The target is an acetyltransferase of the GNAT family from the Rhizobium/Agrobacterium group. Its site is a surface of short helices and loops that mixes hydrophobic and charged side chains, and the binder is a 68-residue helical minibinder. All structures and binding effects here are predictions from modelled interfaces, not measurements.

Target sequence: MLSVSIAKSPEDFEAASALCKELAEWDMAMVQAYGVDPDIVMDLYHGETATSLAARYLRDGAGLFLATWAGSPAGCLAFSPFDDLSDELHRFFVAPALRRRGIGRALMQSVMADIGFRRRRRLLAHTTIYMTDAVALYRAFGLELCPPFRDVPESVRHTEVFLSRRFDAPDRASREAG

Starting binder sequence: SDEAIERLLDSMDLSPNRRRNVADSIEYLADVERRIVFGGPGSVTDYERRLAREAAEALAELIEALEQ

Structure prediction before any mutation:
């Protein structure tokens, strides 16, 4: 039984933190096959705690969705503002034993619904070539490969993937007002 | 401002991960302060107040380390 909800309580962020630790371990293990020092990946992208996740995602305009499967934490996906008109996806992870059960799709559907209420113009994602399930999910929701929207160290450039999608719905003629 | 925060962070010689965590803490404290100023102490939950206290303590410890 799958449930998806936005994280709000200390218990939610403890669960998200545990998932983020699993993500970090998986990422560091995978990246070595691509000639990247896992300590660089740790320094760039990981080290979140329940406190740091709460500080980042309890803020206005941000959120972290937590998925549970049969009562246990199964995955997460977060978003936060990138600039005035854009949000960026963060913290996507689904526990390996629970993959291919639609959890990633449910997380993404929940984020897309929340962003629709906010009327953003772009959605951004930054991931790696070996996170093939994440890339496939983002493309299924209309994100396309794009040029980097941030600098990354030379040592990781060959593994980094950037995607984006533009939205026209909030700004169609009846909603553009000035 | 974001520029002032960036200059402060540059002066601390932090790893990328610690830099991100410090920046998030500063932004969270600013958000909590603004909400209390506009809406009073009841505008934030007990959990949000604890997080703000923890962020402030972490920043104080970092500043202490820089003064050595």
């Amino acid at each position: 039984m799958l449930s998806v909800s936005i994280a709000k309580s200390p218990e939610d962020f403890e669960a998200a933190s545990a998932l983020c630790k699993e993500l970090a371990e998986w990422d560091m293990a995978m990246v070595q096959a691509y000639g990247v020092d896992p300590d660089i990946v740790m320094d760039l992208y990981h080290g979140e705690t329940a406190t740091s996740l709460a500080a980042r995602y309890l803020r206005d305009g941000a959120g972290l969705f937590l998925a549970t499967w049969a009562g246990s934490p199964a995955g997460c996906l977060a978003f936060s503002p990138f600039d005035d008109l854009s949000d960026e996806l963060h913290r996507f992870f689904v526990a390996p034993a629970l993959r291919r059960r639609g959890i990633g799709r449910a997380l993404m559907q929940s984020v897309m619904a929340d962003i629709g209420f906010r009327r953003r113009r772009r959605l951004l994602a930054h991931t790696t070539i070996y996170m093939t399930d994440a890339v496939a999910l983002y493309r299924a929701f209309g994100l396309e490969l794009c040029p980097p929207f941030r600098d990354v160290p030379e040592s990781v450039r060959h593994t980094e993937v950037f995607l984006s999608r533009r939205f026209d719905a909030p700004d169609r003629a009846s909603r553009e007002a000035g | 401002s974001d520029e002032a925060i960036e200059r402060l962070l540059d002066s601390m010689d932090l790893s990328p991960n610690r830099r991100r965590n410090v920046a998030d803490s500063i932004e969270y404290l600013a958000d909590v302060e603004r909400r209390i100023v506009f809406g009073g102490p009841g505008s934030v939950t007990d959990y949000e107040r604890r997080l703000a206290r923890e962020a402030a303590e972490a920043l104080a410890e970092l500043i202490e380390a820089l003064e050595q």

At the start, the binder's helix 2 runs past target L44, E48, A55, R56 and R59. Its helix 3 rests against target S9, P10, T51, A54 and L58. All mutations are in the binder.

## Mutant 1: R20->K and N21->Q

This mutant is predicted to bind about as strongly as the starting design. In helix 2, binder R20 forms a salt bridge with target E48 and a hydrogen bond to the target L44 backbone. Lysine loses both and lies against the like-charged target R56. Binder Q21 gains a hydrogen bond to the target G47 backbone, so a loss and a gain may cancel. The pair is not kept.

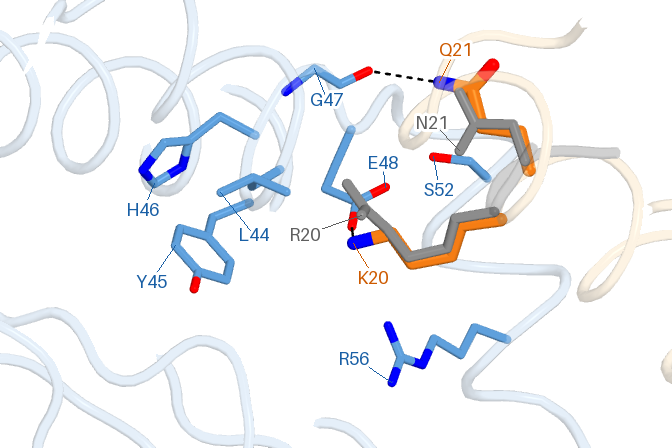
R20->K and N21->Q near target L44, G47, E48, S52 and R56, with old side chains gray, new ones orange and target residues blue. Here and below, any dashes link polar atoms that lie close in one sampled model; a bond that most other predictions lack is treated as absent in the text.

## Mutant 2: E54->Q

The predicted outcome of E54->Q is no real change in binding. Either side chain at this helix 3 position only grazes target T51, so the charge seems to matter little. Binder Y28 picks up contact with target R59, without evident benefit. The starting design stays.

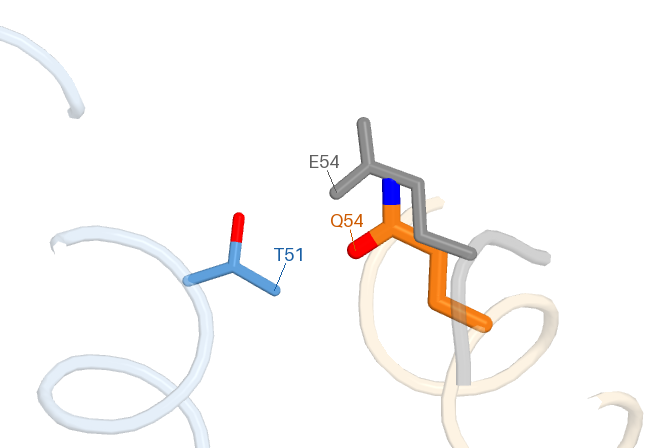
E54->Q beside target T51.

## Mutant 3: N21->Q

With N21->Q alone, predicted binding rises above that of the starting design. Asparagine only brushes target E48 and S52. Glutamine, one carbon longer, hydrogen-bonds to the target G47 backbone and rests on S52, and this extra reach probably explains the gain. Q21 is carried forward.

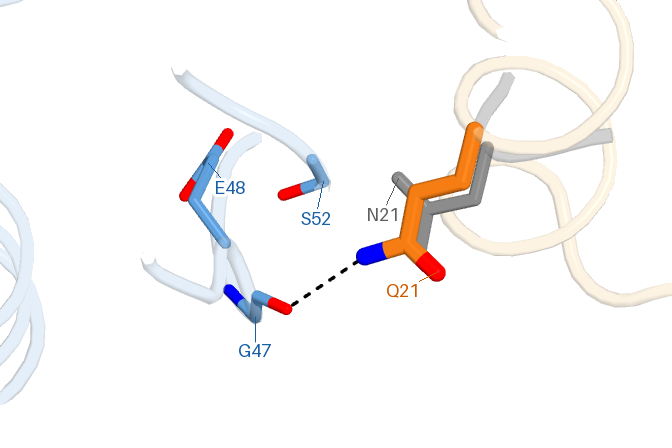
N21->Q with target G47, E48 and S52.

## Mutant 4: E48->L

With E48->L in place, the binder is predicted to underperform the best design so far. Binder E48, in helix 3, makes only marginal contact with target L58. Leucine might seem a natural partner for it, but the mutant cannot be placed reliably on the target, and the contacts do not explain the loss. E48 is retained.

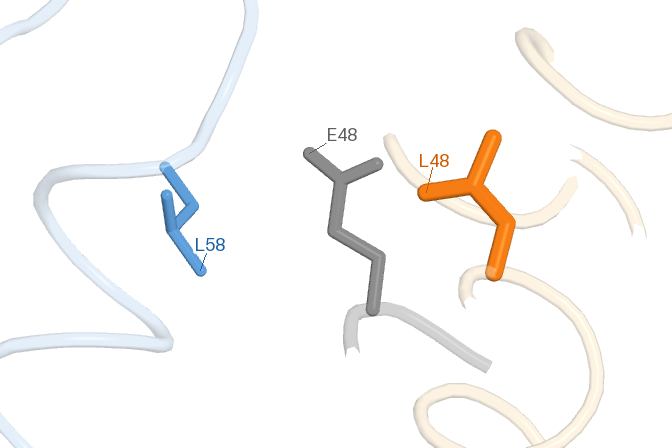
E48->L near target L58, with the mutant laid onto the earlier design's pose.

## Mutant 5: E48->K

Modelling suggests that E48->K greatly loosens binding relative to the best design so far. The light contact with target L58 gives way to an uncertain binding mode. A positive charge may be unwelcome near a site that carries target R56 and R59, although no contact demonstrates this. The mutation is dropped.

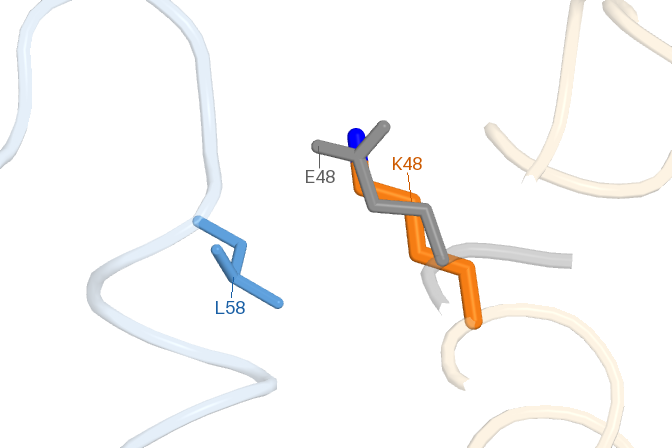
E48->K near target L58.

## Mutant 6: Y47->F

Y47->F leaves predicted affinity about as it is. Both rings at this helix 3 position sit against target S9, P10, F13 and L58. The ring therefore appears to do the work in this largely nonpolar patch, with little help from the hydroxyl. Y47 stays.

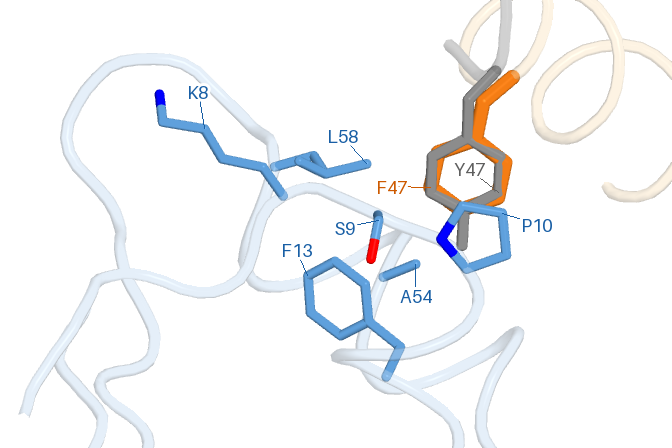
Y47->F among target S9, P10, F13 and L58.

## Mutant 7: D31->E and R35->K

This mutant is predicted to bind more strongly than the best design so far. In helix 2, binder D31 already touches target R59 and hydrogen-bonds to the target D60 backbone. The longer glutamate keeps these contacts and adds a salt bridge with R59, though it also lies against the like-charged D60. Binder R35 has no lasting contact, while K35 just reaches target D60. The salt bridge is a plausible cause, but neither mutation is tested alone. Both are carried forward.

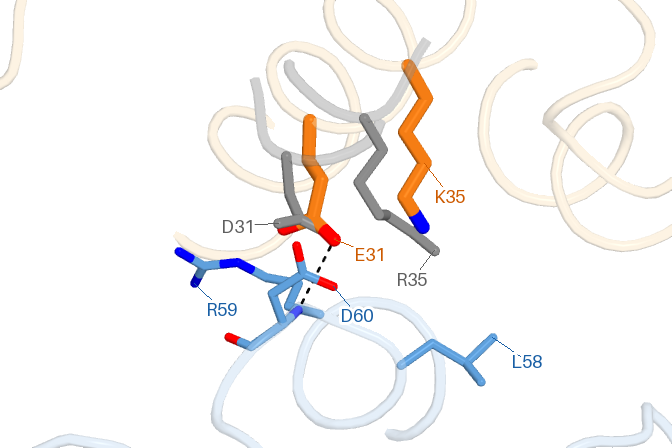
D31->E and R35->K with target L58, R59 and D60.

## Mutant 8: A58->Q

The computed outcome of A58->Q is essentially unchanged binding. Neither side chain at this helix 3 position holds a contact with the target, which probably accounts for the indifference. The binder keeps A58.

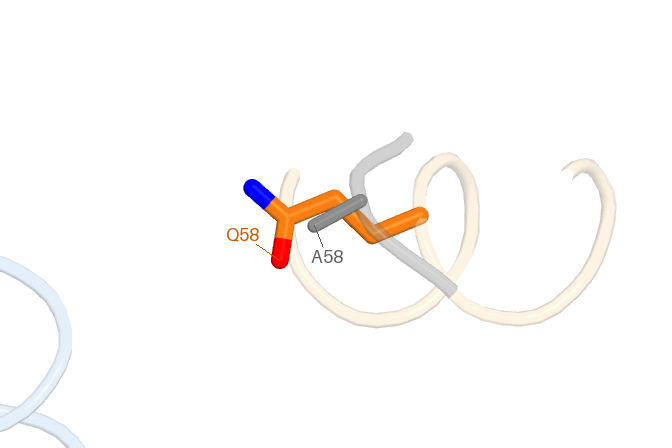
A58->Q, with no target residue close enough to be drawn.

## Mutant 9: Y47->H

With Y47->H, predicted binding falls far below that of the best design so far. Tyrosine covers target S9, P10, F13 and L58, whereas the histidine mutant has no dependable placement. A smaller, more polar ring probably suits this patch poorly. Y47 is retained.

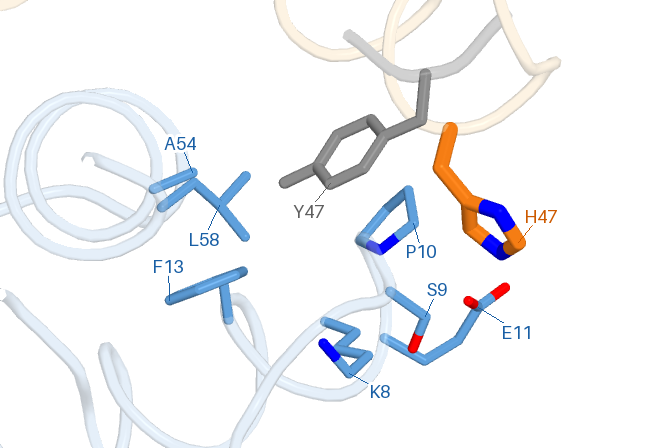
Y47->H among target S9, P10, F13 and L58.

## Mutant 10: R20->K

With R20->K in place, the binder is expected to underperform the best design so far. Arginine pairs with target E48 despite the nearby positive charges of target R56 and R91. Lysine loses that salt bridge yet remains against R56, apparently keeping a repulsion without the compensating attraction. This supports the idea that the two mutations in mutant 1 offset each other. R20 stays.

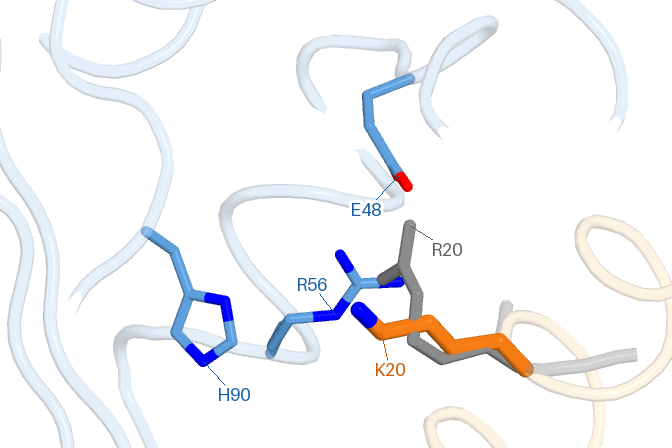
R20->K with target E48, R56 and H90.

## Mutant 11: Y28->R, Y47->F and E54->Q

The model suggests that these mutations together loosen binding greatly. Beforehand, binder Y28 in helix 2 lies on target A55 and R59, binder Y47 fills its patch, and binder E54 hydrogen-bonds to target T51. Afterwards, no reliable complex emerges. Y47->F and E54->Q were each neutral in earlier backgrounds, so suspicion falls on Y28->R, which would replace a ring with a positive charge beside target R59. That mutation is not isolated, however. None of the three is kept.

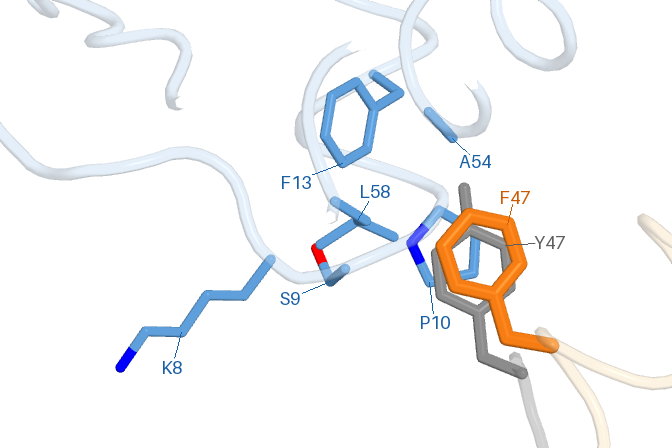
Y47->F, one of this mutant's mutations, among target S9, P10, F13 and L58.

## Mutant 12: R50->G

R50->G leaves predicted affinity much as it is. Binder R50, in helix 3, only skims target P10, and glycine gives up that contact at no apparent cost. The position seems peripheral, and the best design so far is unchanged.

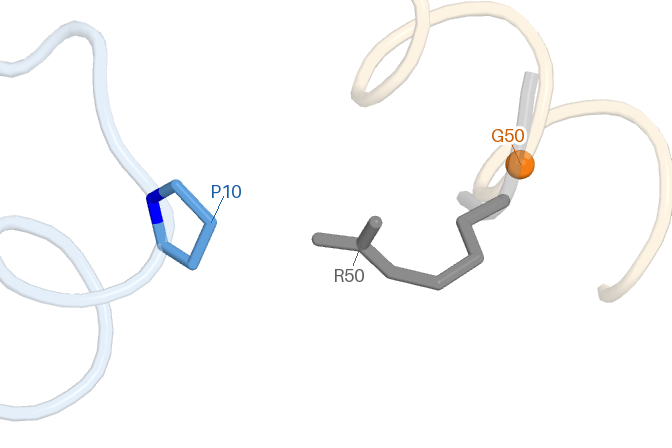
R50->G near target P10.

## Mutant 13: Y28->F

The Y28->F mutant is predicted to bind more strongly than the best design so far. Both rings lie against target A55 and R59, so the contacts do not explain the gain. A purely nonpolar ring may better suit the alanine and the aliphatic stem of the arginine. F28 is carried forward.

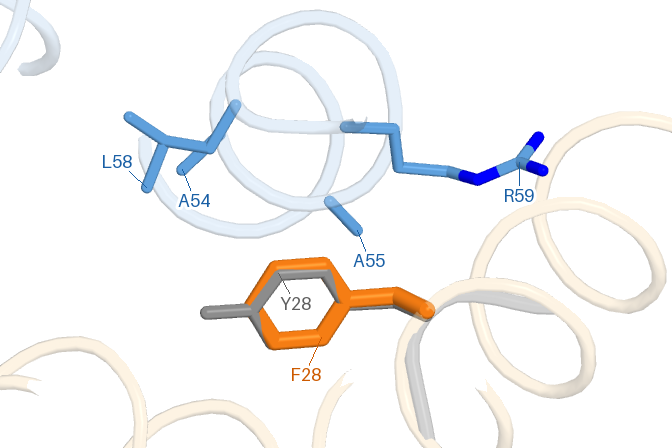
Y28->F with target A54, A55, L58 and R59.

## Mutant 14: Y47->H

In the F28 background, the predicted outcome of Y47->H is a loss of binding. Histidine stays on target S9, P10 and F13 and gains a hydrogen bond to the target K8 backbone, but loses tyrosine's contacts with target A54 and L58. The polar bond evidently does not repay the lost hydrophobic packing. Y47 stays.

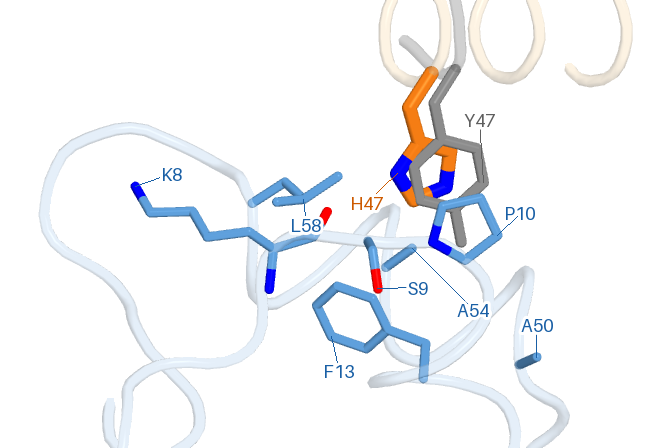
Y47->H with target K8, P10, F13, A54 and L58.

## Mutant 15: Y47->H and A58->Q

With this pair, predicted binding is below that of the best design so far. Binder H47 again trades target A54 and L58 for a bond to the target K8 backbone, and binder position 58 remains out of contact. The histidine is the likely cause, given mutants 8 and 14. Neither mutation is kept.

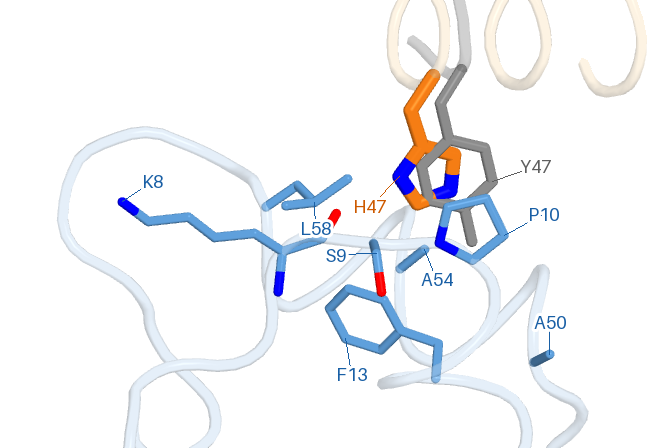
Y47->H, from the double mutant, with target K8, P10, F13, A54 and L58.

## Mutant 16: E27->D, E48->Q and A55->L

With these mutations in place, the binder is predicted to outperform the best design so far. In helix 2, binder E27 simply rests on target R59, while the shorter D27 forms a salt bridge with it. In helix 3, binder Q48 settles against target L58 more fully than glutamate does, and binder L55 reaches target T51, where alanine has no steady contact. Elsewhere, binder Y47 exchanges target A54 for K8, and binder R34 comes near the like-charged target R59.

Both charge pairing and added packing could contribute, and no single mutation can be credited. The tolerance of Q48 does suggest that the losses in mutants 4 and 5 reflect more than removal of a negative charge. All three mutations are kept.

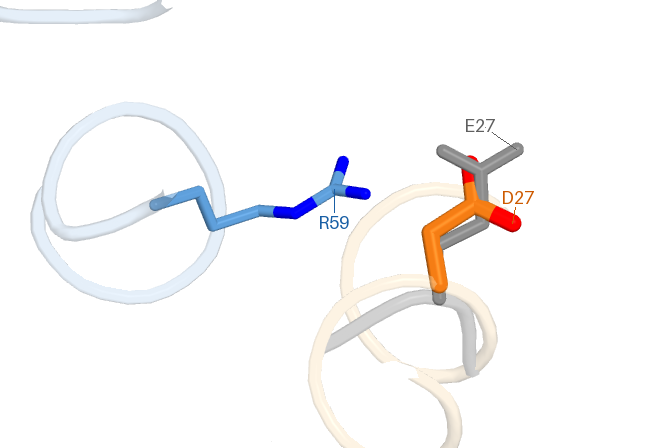
E27->D, one of this mutant's mutations, beside target R59.

## Final design

Mutant 16 is the best design overall. It carries N21->Q, E27->D, Y28->F, D31->E, R35->K, E48->Q and A55->L. Its interface is modelled with confidence, and its predicted binding is far stronger than that of the starting design.

Final binder sequence: SDEAIERLLDSMDLSPNRRRQVADSIDFLAEVERKIVFGGPGSVTDYQRRLARELAEALAELIEALEQ

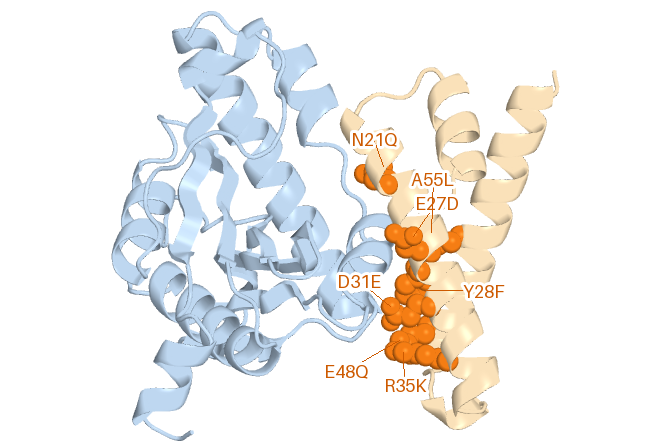
The final complex, with the target pale blue, the binder pale orange and side chains that differ from the start as orange spheres.

The predictions favor two aromatic anchors on the binder: tyrosine or phenylalanine at 47, against target P10, F13 and L58, and phenylalanine at 28, against target A55, L58 and R59. They also favor arginine at binder 20, paired with target E48, and glutamine at binder 21, reaching the target G47 backbone.

In the final model, binder D24 pairs with target R56, D27 and E31 with target R59, and K35 with target D60. Binder Q48 lies on target L58, and binder L51 and L55 on target T51. These contacts belong to the favored design, but their individual contributions are untested. Binder positions 50, 54 and 58 tolerate the single mutations tried.

The predictions argue against histidine at binder 47, lysine at 20, leucine or lysine at 48 and, less certainly, arginine at 28.